# Design review: an antibody Fv against metallopeptidase MepB

The target, MepB from Actinomycetes: MRFRSFEQYAAAKDLNCHVAPEEQNSDYQSGIVEISEATWHIRTARTTPTKKGAFVAFWTRNDAGETVPFSPHNVRGGLLVFVEQDEHRGVFTFTAPHLERLGITSGSAAGKRGFRVYPSWCTGLNPQAAATQRAQAPAFSFY

The starting Fv, with heavy chain (HC) and light chain (LC) each numbered sequentially: VH: QVQLVQSGAEVKKPGASVKVSCKASGYNFDLYELHWVRQAPGQGLEWMGYISISSGSAKYNEKFRGKATMTSDTSASTAYMELSSLRSDDTAVYYCARFDLNVFISDYWGQGTTVTVSS VL: DIVMTQSPSTLSASVGDRVTITCKASQDDDALEAWYQQKPGKAPKLLISDASNLESGVPSRFSGSGSGTEFTLTISSLQPDDFATYFCQQIDSTRWTFGQGTKLEIK

All structures and outcomes here come from computed predictions of the interface, not from measurements.

## LC D30R/S93E

With LC D30R/S93E, the modelled complex seemed far more loosely bound than the starting design, which remained the template. In CDR-L1, LC Asp30 had formed a salt bridge with target Lys112 and rested against Phe115, while LC Ser93 in CDR-L3 had hydrogen-bonded to target Arg113. The mutant could not be placed reliably. Reversing a charge beside a lysine was a plausible cause, but neither mutation was tested alone.

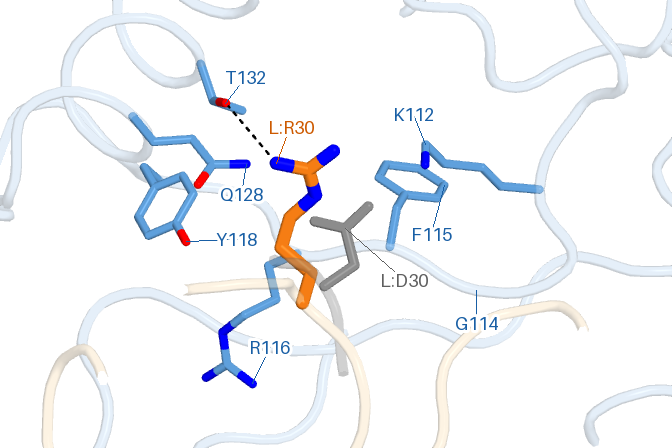
LC D30R, with the old side chain in gray, the new one in orange and target residues, including Lys112, Phe115 and Arg116, in blue. Each close-up shows one of several predicted models, with close polar atoms joined by dashes; only those that persist from model to model count as bonds in the text.

## HC L101I and LC S93Y

The HC L101I/LC S93Y variant was predicted to bind more weakly than the template. In CDR-H3, HC Ile101 kept its hold on target Trp59 but leaned on Arg113 instead of Thr67. LC Tyr93 gained packing against target Lys112 and lost the hydrogen bond to the Arg113 backbone. Either change could have been responsible.

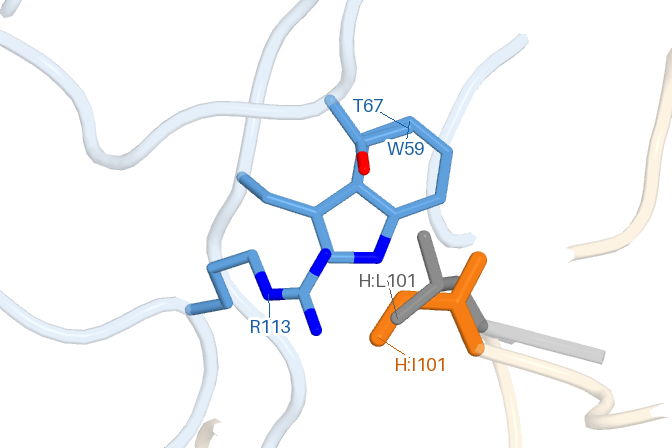
HC L101I beside target Trp59, Thr67 and Arg113.

## HC S55H

Once HC S55H was made, binding was expected to be poorer. This CDR-H2 histidine lay against target Ala64 and Glu66, as serine had. However, HC Ser54 no longer packed against target Gly65, and HC Lys59 lost its salt bridge to target Glu66. The larger ring may have disturbed the fit of its neighbours.

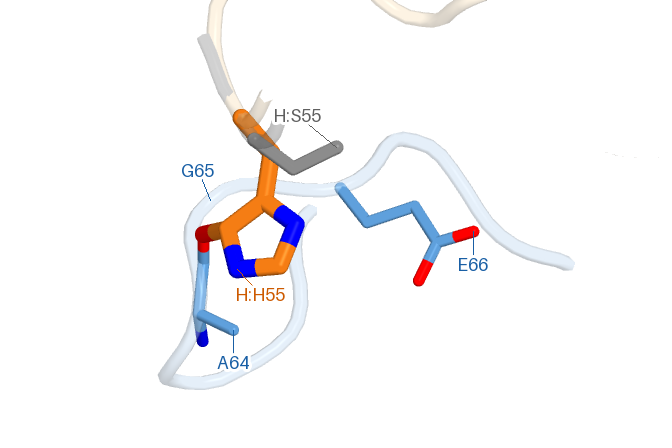
HC S55H beside target Ala64, Gly65 and Glu66.

## HC S55R/F104D

For HC S55R/F104D, the computed verdict was a severely impaired binder. HC Phe104 in CDR-H3 had sat against target Phe55 and Arg113, and HC Ser55 against target Ala64 and Glu66. No dependable binding arrangement emerged for the mutant. Burying a carboxylate in place of an aromatic ring was probably costly, although the bulky arginine may have contributed.

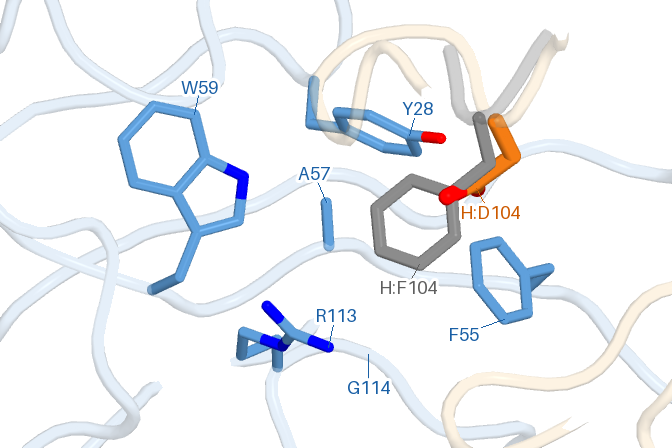
HC F104D with target residues including Phe55, Trp59 and Arg113.

## HC N102R

After HC N102R, predicted affinity stayed about level, and the template was retained. In CDR-H3, HC Asn102 had hydrogen-bonded to target Asp27 and the Ser26 backbone. Arginine kept only the bond from its own backbone to target Tyr28, and HC Ser54, Lys59 and Leu101 also lost contacts. These losses did not explain the unchanged result.

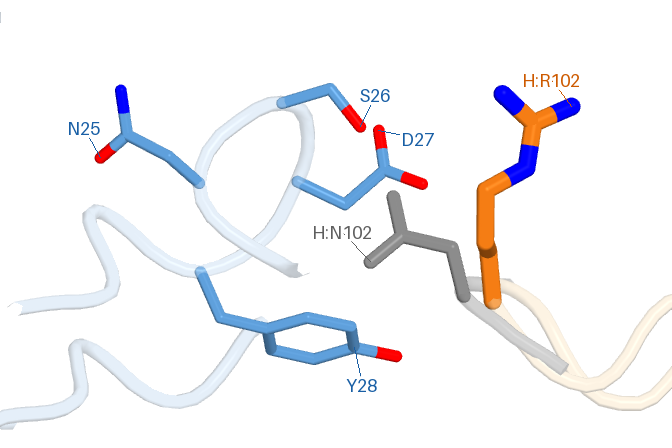
HC N102R beside target Asn25, Ser26, Asp27 and Tyr28.

## HC D30W/S54D

With HC D30W/S54D, the modelled complex seemed more loosely bound. HC position 30, in CDR-H1, made no lasting contact before or after. In CDR-H2, HC Asp54 exchanged serine's hydrogen bond and packing with target Gly65 for a salt bridge to Arg61, and HC Ser55 left target Ala64. The bridge may not have repaid those losses, but an indirect effect of the tryptophan remained possible.

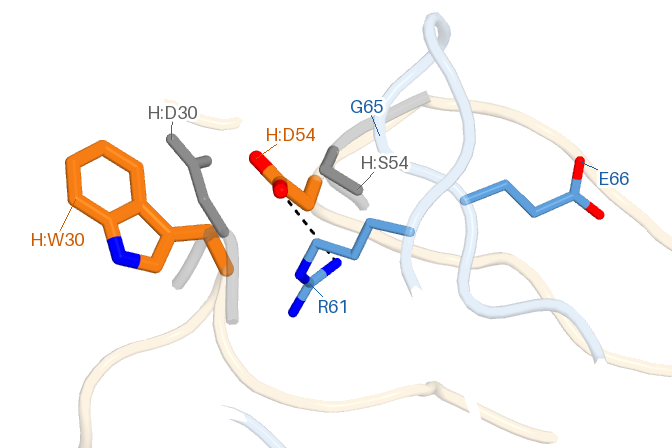
HC D30W/S54D with target Arg61, Gly65 and Glu66.

## HC F104Q

The HC F104Q variant was predicted to bind far more weakly than the template. Without the phenyl ring against target Phe55 and Arg113, the Fv found no well-defined position. This single mutation suggested that the ring was an anchor that a flexible, polar amide could not replace.

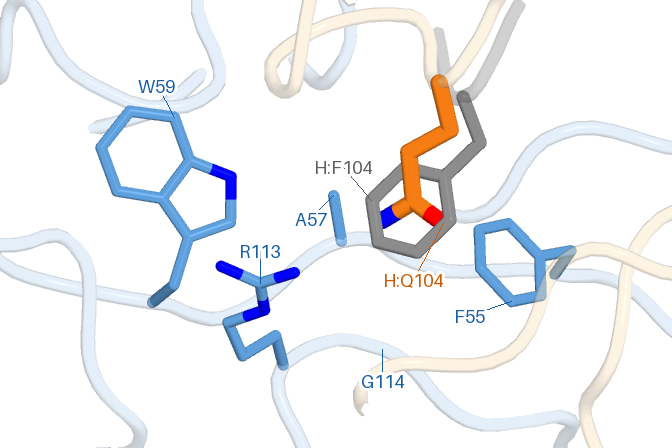
HC F104Q near target Phe55, Ala57, Trp59 and Arg113.

## HC S52I/F99N

Once HC S52I/F99N was made, binding was expected to be poorer. HC Ser52 in CDR-H2 had only grazed target Gly65, Glu66 and Thr67, whereas isoleucine packed against Glu66. HC position 99, in CDR-H3, had no persistent target contact in either form. Elsewhere, LC Ser93 traded its bond to the target Arg113 backbone for packing. HC Phe99 may have supported its own loop, but the contacts left the cause unclear.

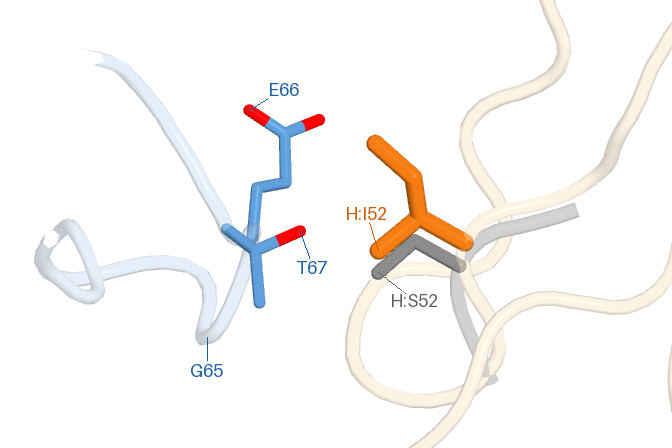
HC S52I beside target Gly65, Glu66 and Thr67.

## HC N102A

For HC N102A, the computed verdict was a roughly equivalent binder, and the mutation was not carried forward. Alanine gave up asparagine's hydrogen bonds and merely brushed target Asp27 and Tyr28, while LC Asp50 gained contacts with target Thr50. Since both arginine and alanine were tolerated, this side chain probably contributed little.

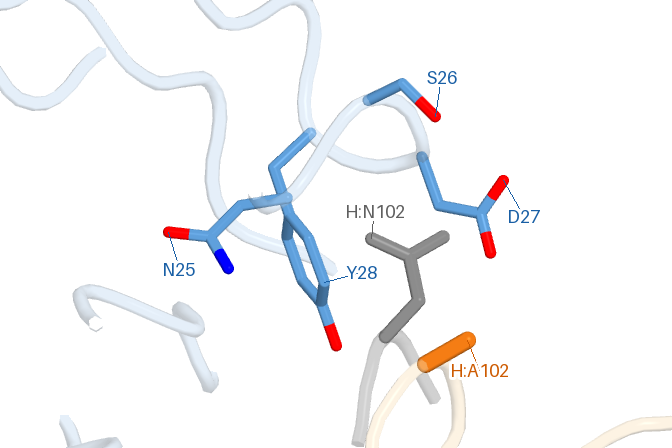
HC N102A with target Asn25, Ser26, Asp27 and Tyr28.

## HC S52R

After HC S52R, predicted affinity decreased. Arginine went beyond serine's faint contacts to hydrogen-bond with target Thr67, but brought its positive charge close to target Arg61. HC Ser54 and Ser55 lost packing, and HC Lys59 lost its bridge to target Glu66. Repulsion and crowding probably outweighed the new bond.

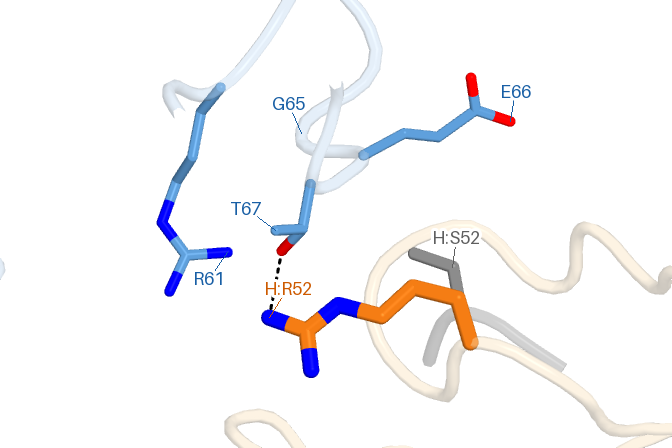
HC S52R near target Arg61, Glu66 and Thr67.

## HC L31H and LC L32Y

With HC L31H/LC L32Y, the modelled complex seemed more loosely bound. In CDR-H1, HC His31 lost the backbone hydrogen bond that leucine had made to target Arg61. In CDR-L1, LC Tyr32 kept leucine's contact with target Phe55, but nearby LC Asp28 lost its bond to target Asn126. New contacts with target Arg116 and Thr48 apparently did not compensate, and the two mutations' effects could not be separated.

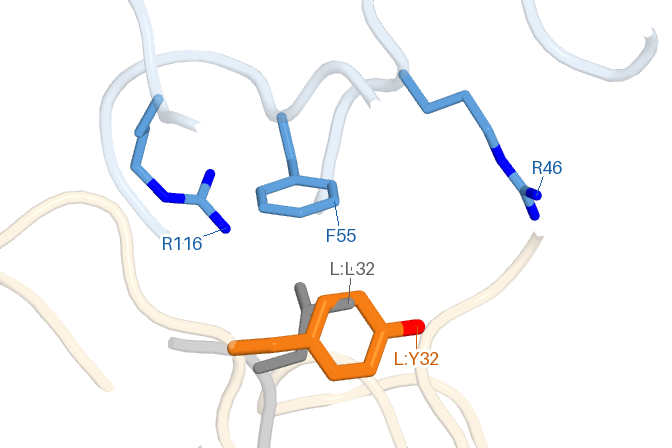
LC L32Y beside target Arg46, Phe55 and Arg116.

## HC S55M and LC D28Y

The HC S55M/LC D28Y variant was predicted to bind far more weakly than the template. LC Asp28 in CDR-L1 had hydrogen-bonded to target Asn126 and, through its backbone, Gln128. Tyrosine instead lay against target Lys51 and Gln128 and bonded to Tyr118. HC Met55 shifted its packing from target Glu66 to Gly65, and the HC Lys59 salt bridge disappeared, as it had with HC His55. Both sites may have suffered from added bulk.

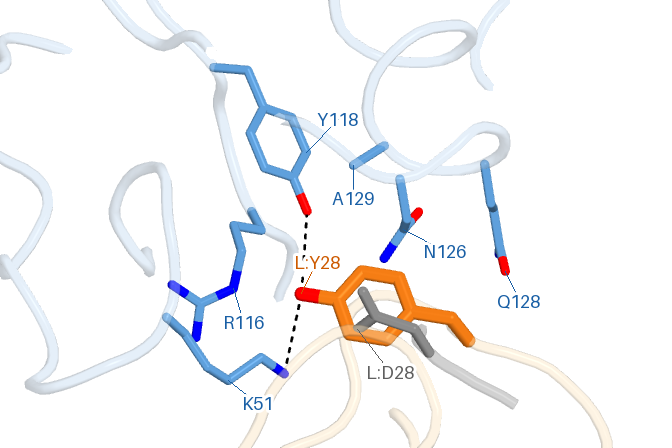
LC D28Y with target residues including Lys51, Tyr118, Asn126 and Gln128.

## HC F104H

Once HC F104H was made, binding was expected to be much poorer. The model gave no trustworthy placement of the Fv. Histidine is aromatic but smaller and more polar than phenylalanine, so the site at target Phe55 and Arg113 seemed to need hydrophobic bulk, not merely a ring.

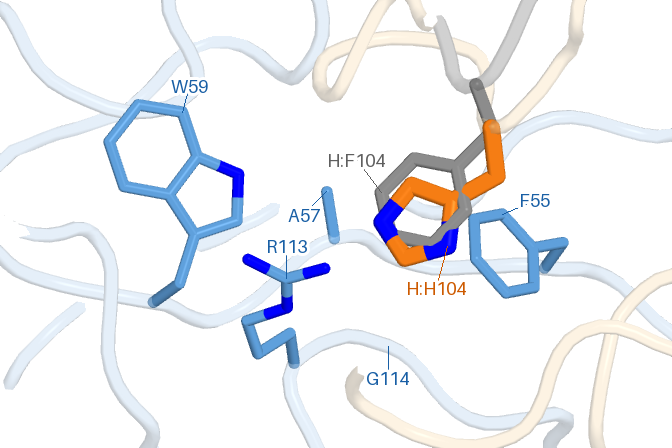
HC F104H near target Phe55, Ala57, Trp59 and Arg113.

## HC V103D and LC L32V

For HC V103D/LC L32V, the computed verdict was an improved binder, which became the template. HC Val103 in CDR-H3 had hardly reached the target. Aspartate formed a salt bridge and a backbone hydrogen bond with target Arg46, although it approached the like-charged Asp27, to which HC Asn102 lost its bond. LC Val32 still met target Phe55, and LC Asp50 gained a bond to target Thr48. The salt bridge offered a possible explanation, but only the pair could be credited.

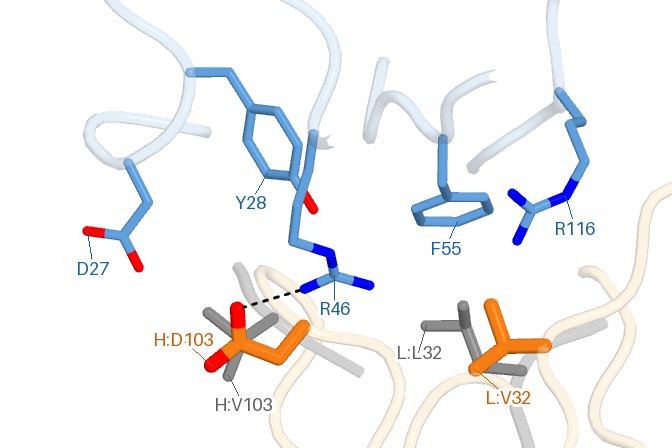
HC V103D/LC L32V with target residues including Asp27, Arg46 and Phe55.

## HC S52D

After HC S52D, predicted affinity increased, and the mutation joined the template. Serine had only skimmed target Glu66, whereas aspartate packed against it and hydrogen-bonded to the backbone and side chain of target Thr67. HC Ser55 moved from target Ala64 to Gly65. A short hydrogen-bond acceptor seemed to suit this site, and its negative charge avoided the repulsion that arginine had faced.

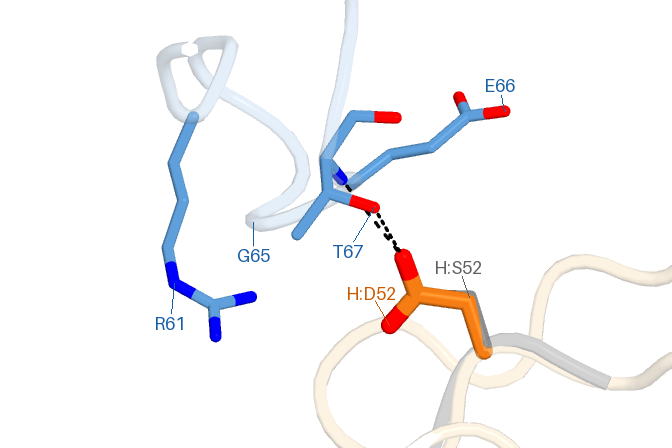
HC S52D beside target Arg61, Glu66 and Thr67.

## HC D52I

The HC D52I variant was predicted to bind far more weakly than the template, so aspartate stayed. Isoleucine preserved the packing against target Glu66 but lost the hydrogen bonds to Thr67. Renewed contact between HC Asn102 and target Asp27 did not rescue the design. This suggested that aspartate's value lay in its polar interactions more than in filling space.

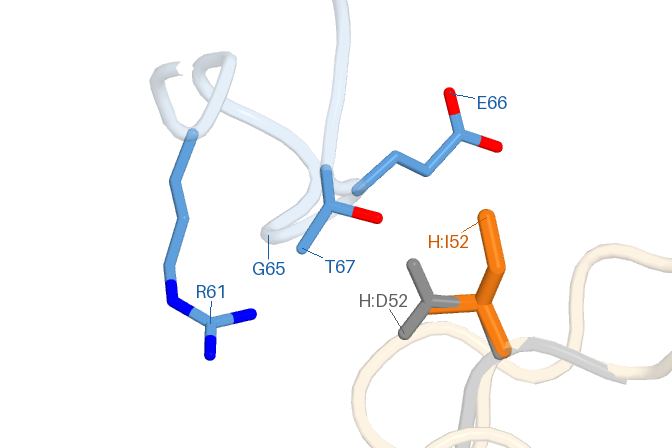
HC D52I near target Arg61, Glu66 and Thr67.

## LC T94F

Once LC T94F was made, binding was expected to be better, and the mutation was kept. In CDR-L3, threonine had rested against target Arg113. Phenylalanine retained that contact and also reached target Pro69, while LC Ser93 gained packing against the same arginine. The ring probably covered nonpolar surface that threonine was too short to reach.

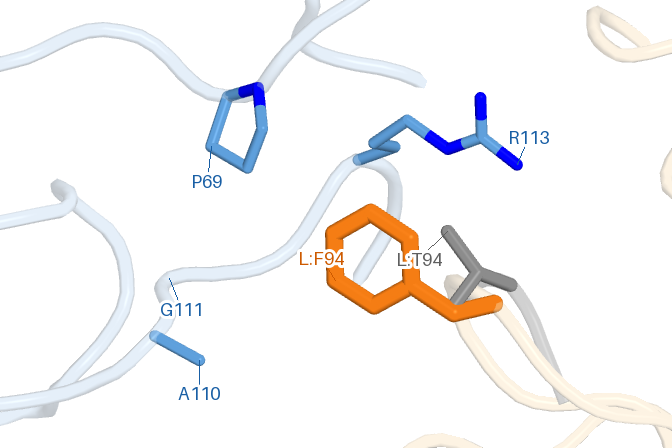
LC T94F beside target Pro69, Ala110, Gly111 and Arg113.

## HC S52D/V103D and LC L32V/T94F

The best design carried HC S52D/V103D and LC L32V/T94F. It was predicted to bind far better than the starting Fv, and its interface was modelled with confidence.

Its sequence: VH: QVQLVQSGAEVKKPGASVKVSCKASGYNFDLYELHWVRQAPGQGLEWMGYIDISSGSAKYNEKFRGKATMTSDTSASTAYMELSSLRSDDTAVYYCARFDLNDFISDYWGQGTTVTVSS VL: DIVMTQSPSTLSASVGDRVTITCKASQDDDAVEAWYQQKPGKAPKLLISDASNLESGVPSRFSGSGSGTEFTLTISSLQPDDFATYFCQQIDSFRWTFGQGTKLEIK

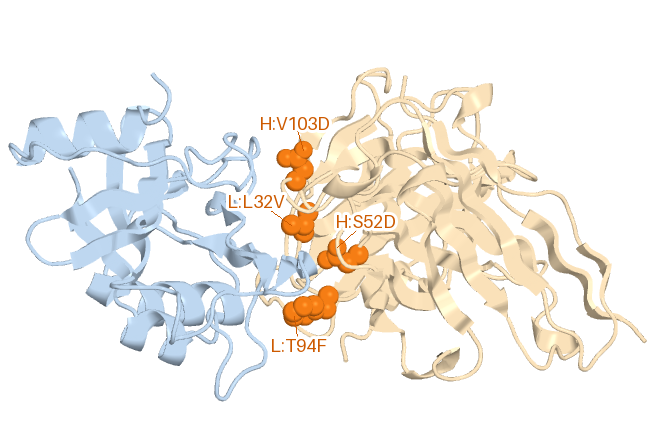
The whole final complex, with the target in pale blue, the binder in pale orange and side chains that differ from the start as orange spheres.

## What the predictions favored against MepB

The predictions favored a hydrophobic centre, above all HC Phe104 against target Phe55 and Arg113. Glutamine and histidine there were each severely damaging, as was a design containing aspartate. Around it, HC Leu101 covered target Trp59, LC Val32 met target Phe55, and LC Phe94 extended the packing to target Pro69.

Acidic side chains faced the target's basic residues. HC Glu33 paired with target Arg113, HC Asp103 with Arg46, LC Asp30 with Lys112, LC Glu33 with Lys51, and LC Asp50 with Arg46, Lys51 and Arg116. None was tested in isolation, although designs that replaced LC Asp30 or the hydrogen-bonding LC Asp28 fared far worse.

Along target Gly65 to Thr67, the predictions favored short polar residues: aspartate at HC 52 to bond with target Thr67, and serines at HC 54 and 55, with the bridge from HC Lys59 to target Glu66 intact. HC 102 tolerated both a small and a large replacement. The changes to avoid were polar substitutes at HC 104, arginine or isoleucine at HC 52, bulk at HC 55 and, less certainly, positive charge facing target Lys112.